# Fitting an antibody to an acetyltransferase, swap by swap

How do you grip a surface that is greasy in one place and charged right next to it? Hydrophobic side chains gain from being buried, while polar groups pay for losing water unless they find a new partner. This site, on a GNAT family N-acetyltransferase from Pseudomonadota, presents both kinds of chemistry to our binder, an antibody Fv.

Every structure here is computed, and every verdict on binding is drawn from those models, with nothing measured.

Target sequence: MAAAAEQLTFARCDMGEVWHLLKAARTERVKTNPAETLDQLMARGEAFKVVLDGEIVGAYLLEVHGPEVWILLAGGKAPVDLAHYGLAMIESQAQEFDSIGFQTRRPGLIKKAKRAGFEVAAVVMRKRLR

Starting antibody: VH: EVQLVESGGGLVQPGGSLRLSCAASGFTFRVSRMHWVRQAPGKGLEWVAGINIRNGDTYYADSVKGRFTISADTSKNTAYLQMNSLRAEDTAVYYCARPLGLFEKAIKYWGQGTLVTVSS VL: DIQMTQSPSSLSASVGDRVTITCRASQFGYTSFLAWYQQKPGKAPKLLIYGADGLASGVPSRFSGSGSGTDFTLTISSLQPEDFATYYCQQYYNGPYTFGQGTKVEIK

Predicted structure:
Amino acid sequence: MAAAAEQLTFARCDMGEVWHLLKAARTERVKTNPAETLDQLMARGEAFKVVLDGEIVGAYLLEVHGPEVWILLAGGKAPVDLAHYGLAMIESQAQEFDSIGFQTRRPGLIKKAKRAGFEVAAVVMRKRLR
Amino acid sequence: EVQLVESGGGLVQPGGSLRLSCAASGFTFRVSRMHWVRQAPGKGLEWVAGINIRNGDTYYADSVKGRFTISADTSKNTAYLQMNSLRAEDTAVYYCARPLGLFEKAIKYWGQGTLVTVSS
Amino acid sequence: DIQMTQSPSSLSASVGDRVTITCRASQFGYTSFLAWYQQKPGKAPKLLIYGADGLASGVPSRFSGSGSGTDFTLTISSLQPEDFATYYCQQYYNGPYTFGQGTKVEIK
């Protein structure tokens, strides 16, 4: 029916429903945090599906880090700006916390996040030895 | 297993006070949210109060604001509802309740309820 | 405050019927923070649907939810005798987290 951006629904789900979307997003996460395994990430946090017209088009995983909510993984593809609407939803889900945070190496996502009011809090430096 | 057990209900006169308790187990209480929901005889559900235990924030329905106080004691894993200046319309079964998760706030877990009767 | 209005207030239906209950919020709710509950006499409510369309664990697949914004629907695809109950919607977008007035479903 209507595919307006406000027709997205967000719901808690079992990890198995969205695993393929979150597994794909792990590739970027591993580059940032090489000690983490998929099994460790799948045992953490709460998983959410993003639904458009009855189809799962995105997913994300949220975890509490003290006064902050972390977006551990996020993935998906749709004809709407999932990052924009997803971040807005997560802000609403985390409104009683001091902040929300995530890690990325993607310049485009960094630019979108800055427009949404995020700031760069840290830079991870890595030197390969092999 | 999540368990919620209410206690403290009973008969009380108008203008009186009563404290309800909700003993909780099976989850990490100190970072949870808890709610009280009531149901007058033959009537629908009414959300009464909520607490975010992590930061101590409390929220109340207009019908009880200023008269009821929700609180939590993390050393006892127990939430409380202190009800003062009770009125006949406060007569209800009171449920304590907990959301499904930290970020999915639909209420999954309910106690058995405790009856509060306010009458002369 | 967001007010929740259910329709109908009550209905009678036969076993096997498709039953539809609607819930309207007085204000636009971001991201479908809406739940449906079933309550039988003398029992605590039971969560059926969360996030407008998420089926709760242990709930039969004949129950489904849909909608977004201000208009939401609970559907029972084939009514069973154990579905005789009162159904409530609840918004949990903004406090106070208000319930609808309830819909009593009676078996014809």

Numbering runs sequentially along each chain, without an antibody numbering scheme. At the start, heavy Phe103 lies against target Phe48, Leu62, Val64 and Val69, heavy Arg33 forms a salt bridge with target Glu96, and the light chain touches the target's N-terminal stretch and Met89. Each variant is built on the best design so far, called the template, and compared with it.

## 1. Heavy 52, 55 and 102

Q: What happens with heavy Asn52 to Gly, Asn55 to Lys and Leu102 to Ile?

A: The variant is predicted to bind more tightly and becomes the template. In CDR-H2, Gly52 gives up a hydrogen bond to target Glu96, while Lys55 bonds to the backbone of target Gln95 and Phe97 instead of Glu96. Neighboring heavy Arg54 gains a salt bridge with target Asp98. In CDR-H3, Ile102 trades a backbone bond to target Glu46 for packing against Val64 and Phe97. Positive charge by an acidic loop and extra hydrophobic burial could both help.

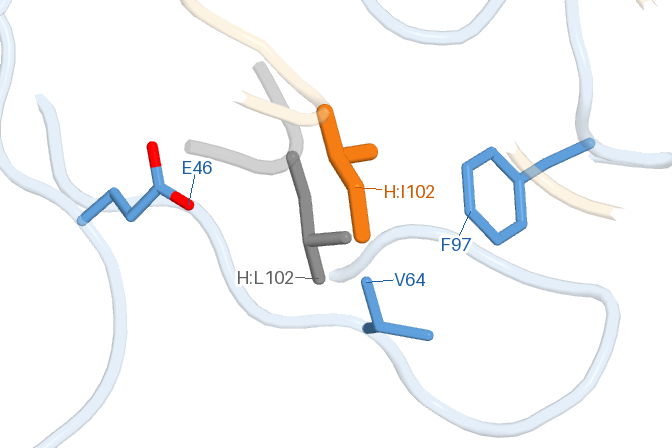
Heavy Leu102 to Ile near target Glu46, Val64 and Phe97, with the old side chain gray, the new one orange and target residues blue. Dashes in these pictures mark polar contacts in a single prediction; the text follows the consensus of the predictions, so the two can differ.

## 2. Heavy 33, light 50 and 51

Q: How do heavy Arg33 to Leu, light Tyr50 to His and light Gly51 to Ile fare?

A: Predicted binding is weaker. Leu33, in CDR-H1, rests against target Glu96 but cannot reproduce arginine's salt bridge there or its hydrogen bond to Gln95. Framework Tyr50 packed on target Ala11 and Arg12 and bonded to the Arg12 backbone, whereas the shorter histidine makes no lasting contact. Ile51's new packing on Ala11 apparently cannot compensate.

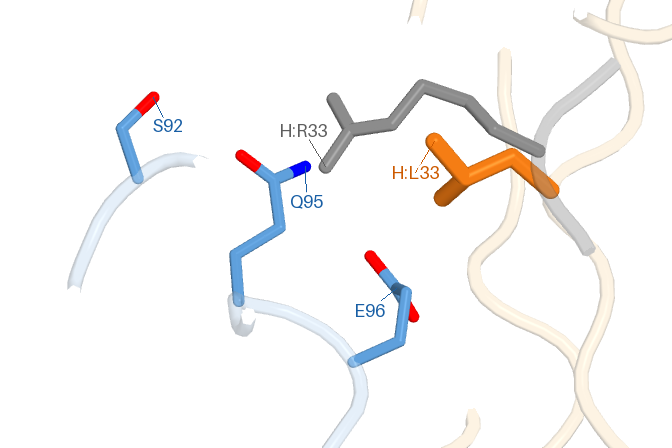
Heavy Arg33 to Leu, with target Ser92, Gln95 and Glu96.

## 3. Light 29 and 33

Q: What about light Gly29 to Leu and Phe33 to Tyr, both in CDR-L1?

A: This variant ranks far lower, and the model cannot place it reliably. Phe33 sat against target Phe10, Met89 and Gln93, where an added hydroxyl might be awkward to bury. Gly29 had no stable contact but may permit a bend that leucine resists. Both explanations are guesses.

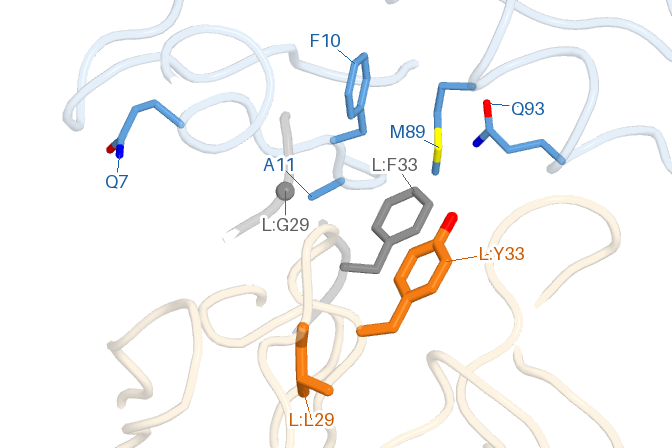
Light Phe33 to Tyr and Gly29 to Leu, with target Phe10, Met89 and Gln93.

## 4. Heavy 31 and 33, light 32

Q: What follows from heavy Val31 to Phe, heavy Arg33 to Asn and light Ser32 to Arg?

A: The result is far inferior by the score, with no trustworthy pose. Asparagine lacks the charge and reach that Arg33 offered target Glu96. Val31 only grazed that glutamate, while Ser32 paired backbone to backbone with target Leu8. Their much larger replacements may crowd the interface.

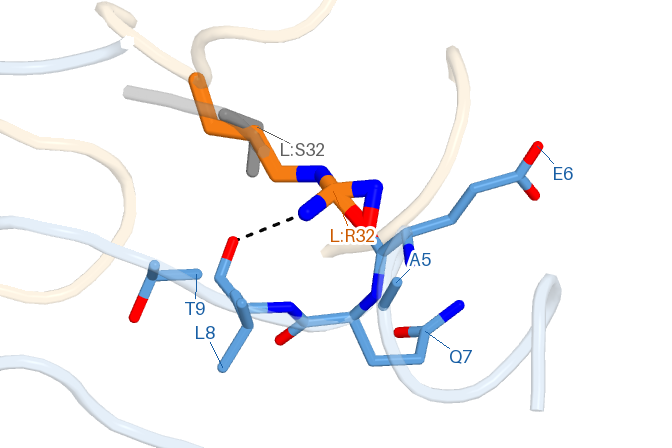
Light Ser32 to Arg, beside target Ala5 through Thr9.

## 5. Heavy 57 and 106

Q: Where do heavy Asp57 to Ser and Ala106 to Thr lead?

A: Predicted binding is stronger, and both swaps join the template. Asp57, in CDR-H2, made no persistent contact, but Ser57 hydrogen-bonds to target Glu96. Replacing a negative charge with a neutral donor plausibly suits this acidic neighbor. Heavy Arg54 also settles against target Pro67 and Phe97, while heavy Lys105 lets go of Gln93. Position 106 stays off the target, so any contribution is indirect.

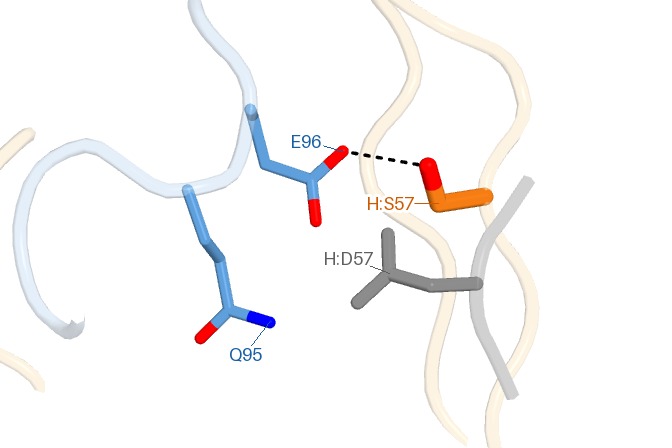
Heavy Asp57 to Ser, with target Gln95 and Glu96.

## 6. Heavy 104, light 29

Q: What do heavy Glu104 to Pro and light Gly29 to Pro do?

A: The variant ranks far lower and has no dependable docking. Glu104, in CDR-H3, bonded to the backbone of target Arg12 and used its own backbone to bond to Glu46. Proline has neither a polar side chain nor a backbone NH. At light 29, which lacked direct contact, it may also stiffen a loop that needs glycine's freedom.

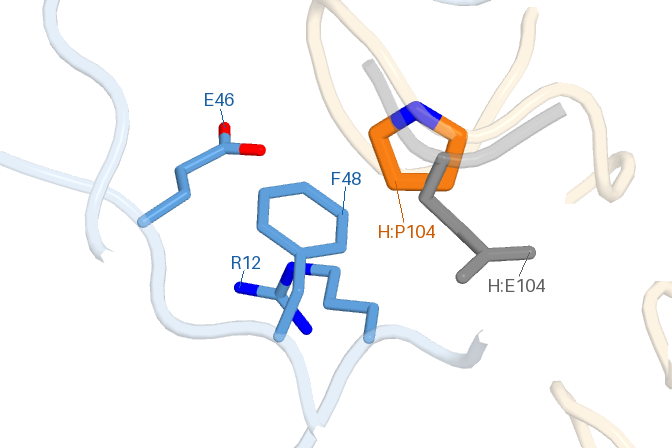
Heavy Glu104 to Pro, with target Arg12, Glu46 and Phe48.

## 7. Heavy 104, light 54

Q: How does heavy Glu104 to Asp with light Gly54 to Phe compare?

A: It is superior by the score and becomes the template. The shorter Asp104 keeps its hold on target Arg12 and exchanges the Glu46 bond for packing on Phe48. In CDR-L2, Gly54 offered no contact, whereas Phe54 covers target Thr9, Ala11, Lys49 and Val51. That newly buried strand surface is a likely benefit, even though light Asp53 loses its salt bridge with target Lys49.

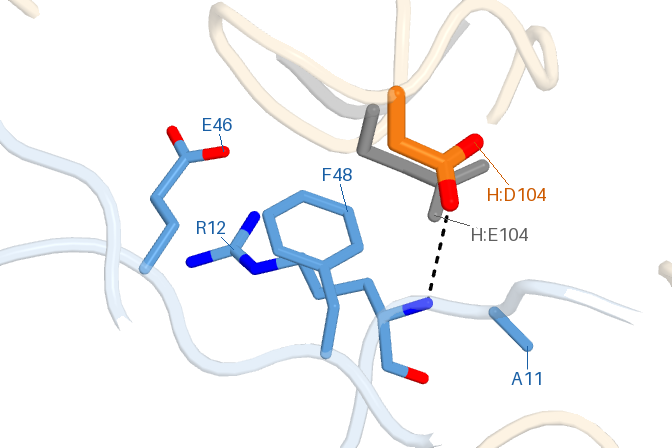
Heavy Glu104 to Asp, with target Ala11, Arg12, Glu46 and Phe48.

## 8. Heavy 55, light 32 and 54

Q: What comes of heavy Lys55 to Gln, light Ser32 to Thr and light Phe54 to Tyr?

A: The antibody is predicted to bind much more weakly, and its pose shifts. Neutral Gln55 bonds to target Asp98 but drops lysine's bonds to the Gln95 and Phe97 backbone. Tyr54 leaves target Thr9, Ala11 and Val51 for Arg12 and Cys13, and hydrogen-bonds to Glu17. Thr32 still bonds to the target Phe10 backbone. Heavy Ser57 and Tyr59 both lose target Glu96, suggesting that modest swaps can together unsettle a whole network.

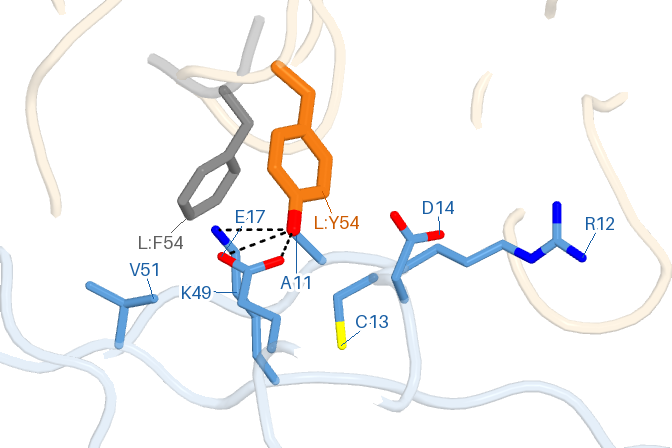
Light Phe54 to Tyr, with target Ala11, Arg12, Cys13, Glu17, Lys49 and Val51.

## 9. Heavy 33, 105 and 107

Q: And heavy Arg33 to Val, Lys105 to Pro and Ile107 to Leu?

A: This one ranks lower. Arg33 only brushes target Gln95 and Glu96 in this template, and Val33 packs against Glu96. Lys105 scarcely reached target Ser92, and neither Pro105 nor either residue at 107 holds a contact. Yet the pose moves: heavy Val31 and Arg54 leave target Phe97, and heavy Ser57 loses Glu96. The lost positive charges or a reshaped CDR-H3 could be responsible.

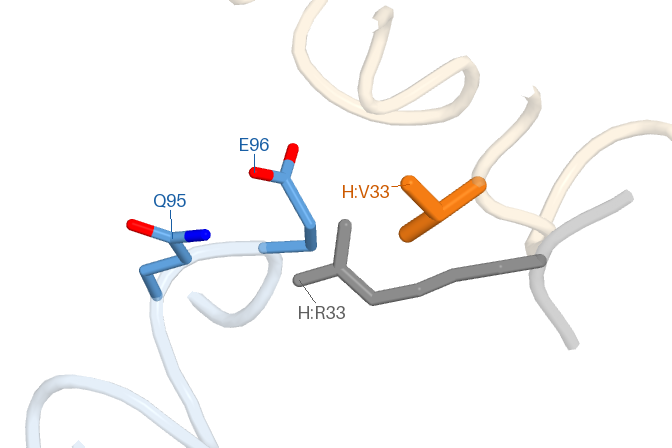
Heavy Arg33 to Val, with target Gln95 and Glu96.

## 10. Heavy 100, 102 and 104

Q: How does CDR-H3 respond to heavy Leu100 to Glu, Ile102 to Trp and Asp104 to Gln?

A: Predicted binding is far weaker, and no convincing pose emerges. Leu100 and Asp104 both packed against and bonded to target Arg12, while Ile102 fitted against Val64 and Phe97. Tryptophan may be too bulky there, and the other swaps relocate a negative charge, but their effects cannot be separated.

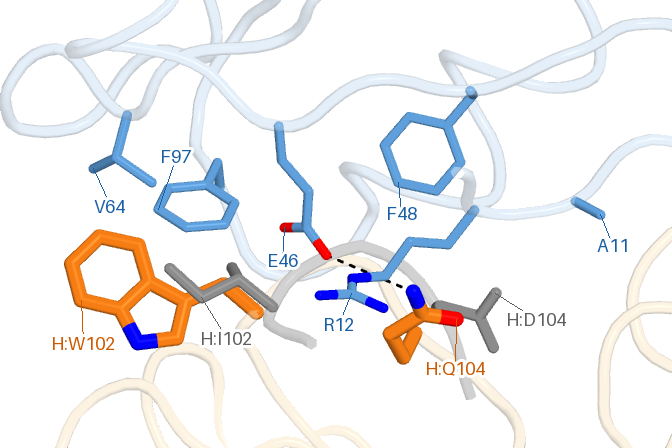
Heavy Ile102 to Trp and Asp104 to Gln, with target Arg12, Phe48, Val64 and Phe97.

## 11. Light 30 and 32

Q: What is the effect of light Tyr30 to Phe and Ser32 to Leu?

A: The pair is inferior by the score. Phe30 replaces packing on target Glu6 with a backbone bond to Leu8. Leu32 bonds to target Phe10 through its main chain, having no hydroxyl to offer, and light Phe54 slips off target Thr9. A small polar residue may fit this strand better.

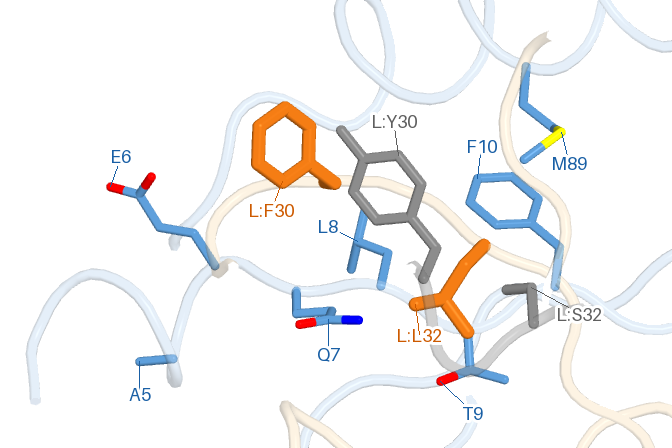
Light Ser32 to Leu and Tyr30 to Phe, with target Glu6, Leu8, Thr9 and Phe10.

## 12. Heavy 100 and 103, light 30

Q: What happens with heavy Leu100 to Trp, heavy Phe103 to Asn and light Tyr30 to Trp?

A: The variant is expected to bind far more weakly. Asn103 keeps the backbone bonds to target Glu46 and Gln93 and adds a side-chain bond to Glu46, but loses packing on Phe48, Glu63 and Val64, among others. A small amide probably fills this greasy hollow poorly. Trp100 still touches target Arg12 without its backbone bond, and Trp30 moves from target Glu6 to Phe10 and Met89.

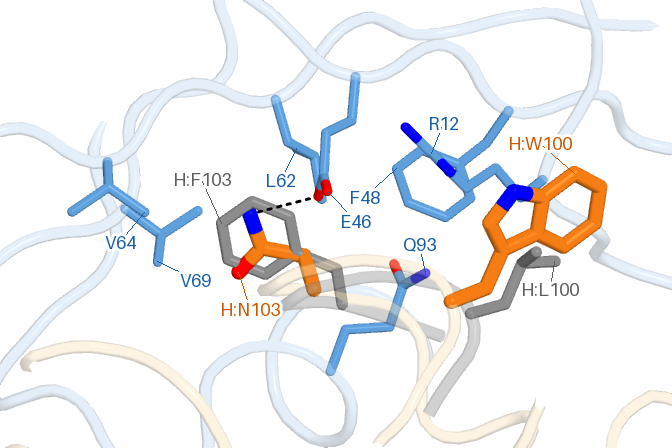
Heavy Phe103 to Asn and Leu100 to Trp, with target Arg12, Glu46, Phe48, Leu62, Val64 and Val69.

## 13. Light 30 and 92

Q: How do light Tyr30 to Asn and Tyr92 to His turn out?

A: The variant ranks higher and becomes the template. Asn30 abandons packing on target Glu6 and just skims Leu8, while adjacent light Thr31 gains a hydrogen bond to target Thr9. Shedding the ring may let CDR-L1 settle. Position 92, in CDR-L3, has no stable contact either way, so the contacts explain little here.

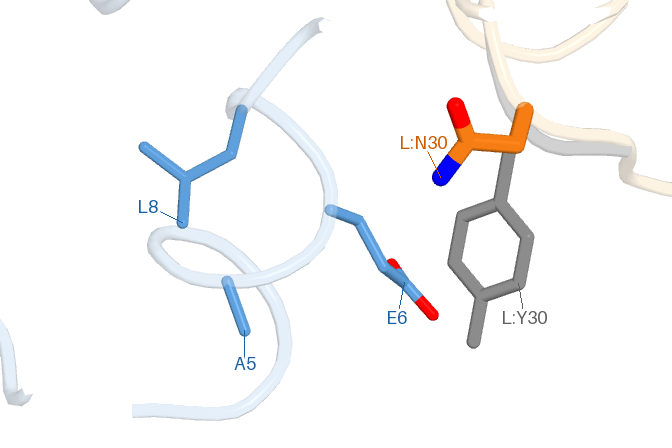
Light Tyr30 to Asn, with target Ala5, Glu6 and Leu8.

## 14. Heavy 108, light 95

Q: What about heavy Lys108 to Ala and light Gly95 to Asn?

A: Predicted binding is essentially unchanged, so the template stays. Neither CDR3 position engages the target before or after. Heavy Lys105 picks up a hydrogen bond to target Gln95, with no evident benefit.

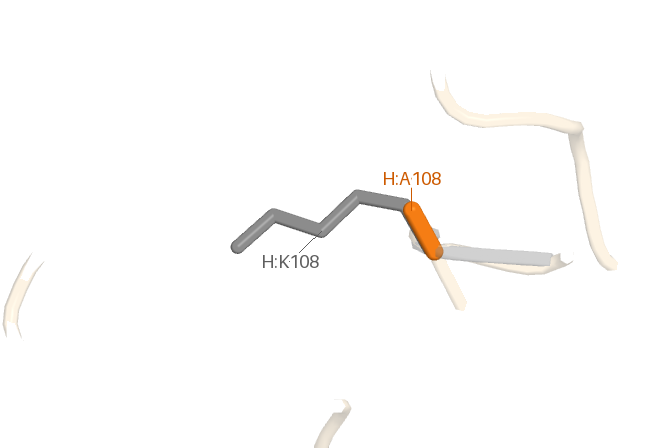
Heavy Lys108 to Ala, with no target residue near enough to draw.

## The resulting design

Variant 13 is the best overall, ranking far above the start with a confidently modelled interface. It carries heavy Gly52, Lys55, Ser57, Ile102, Asp104 and Thr106, plus light Asn30, Phe54 and His92.

Final antibody: VH: EVQLVESGGGLVQPGGSLRLSCAASGFTFRVSRMHWVRQAPGKGLEWVAGIGIRKGSTYYADSVKGRFTISADTSKNTAYLQMNSLRAEDTAVYYCARPLGIFDKTIKYWGQGTLVTVSS VL: DIQMTQSPSSLSASVGDRVTITCRASQFGNTSFLAWYQQKPGKAPKLLIYGADFLASGVPSRFSGSGSGTDFTLTISSLQPEDFATYYCQQHYNGPYTFGQGTKVEIK

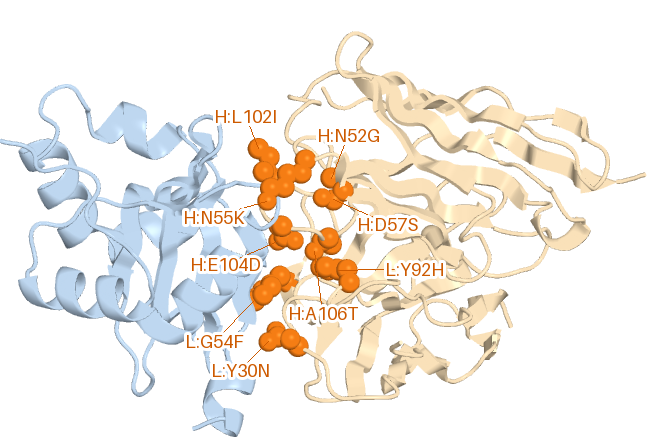
The final complex, with the target pale blue, the antibody pale orange and side chains that differ from the start as orange spheres.

## What this target wants

Because swaps came in groups, preferences at single positions remain inferences. The predictions favor a hydrophobic center, with aromatic heavy Phe103 against target Phe48, Leu62, Val64 and Val69, and medium-sized Ile102 against Val64 and Phe97. Around target Glu96 and Asp98, they favor positive charges and hydrogen-bond donors: heavy Arg33, Arg54, Lys55, Ser57 and Tyr59.

Along the target strand from Thr9 to Arg12, they favor backbone bonds from heavy Leu100 and Asp104 and light Tyr50, with small polar residues at light 30 to 32. Light Phe54 covers the adjoining patch at target Val51, and light Phe33 covers Met89.

The models suggest avoiding an acid at heavy 57, the loss of positive charge at heavy 33 or 55, a small polar residue at heavy 103, and tryptophan or proline in CDR-H3. They also favor keeping glycine at light 29 and leaving light Phe33 and Phe54 without hydroxyls.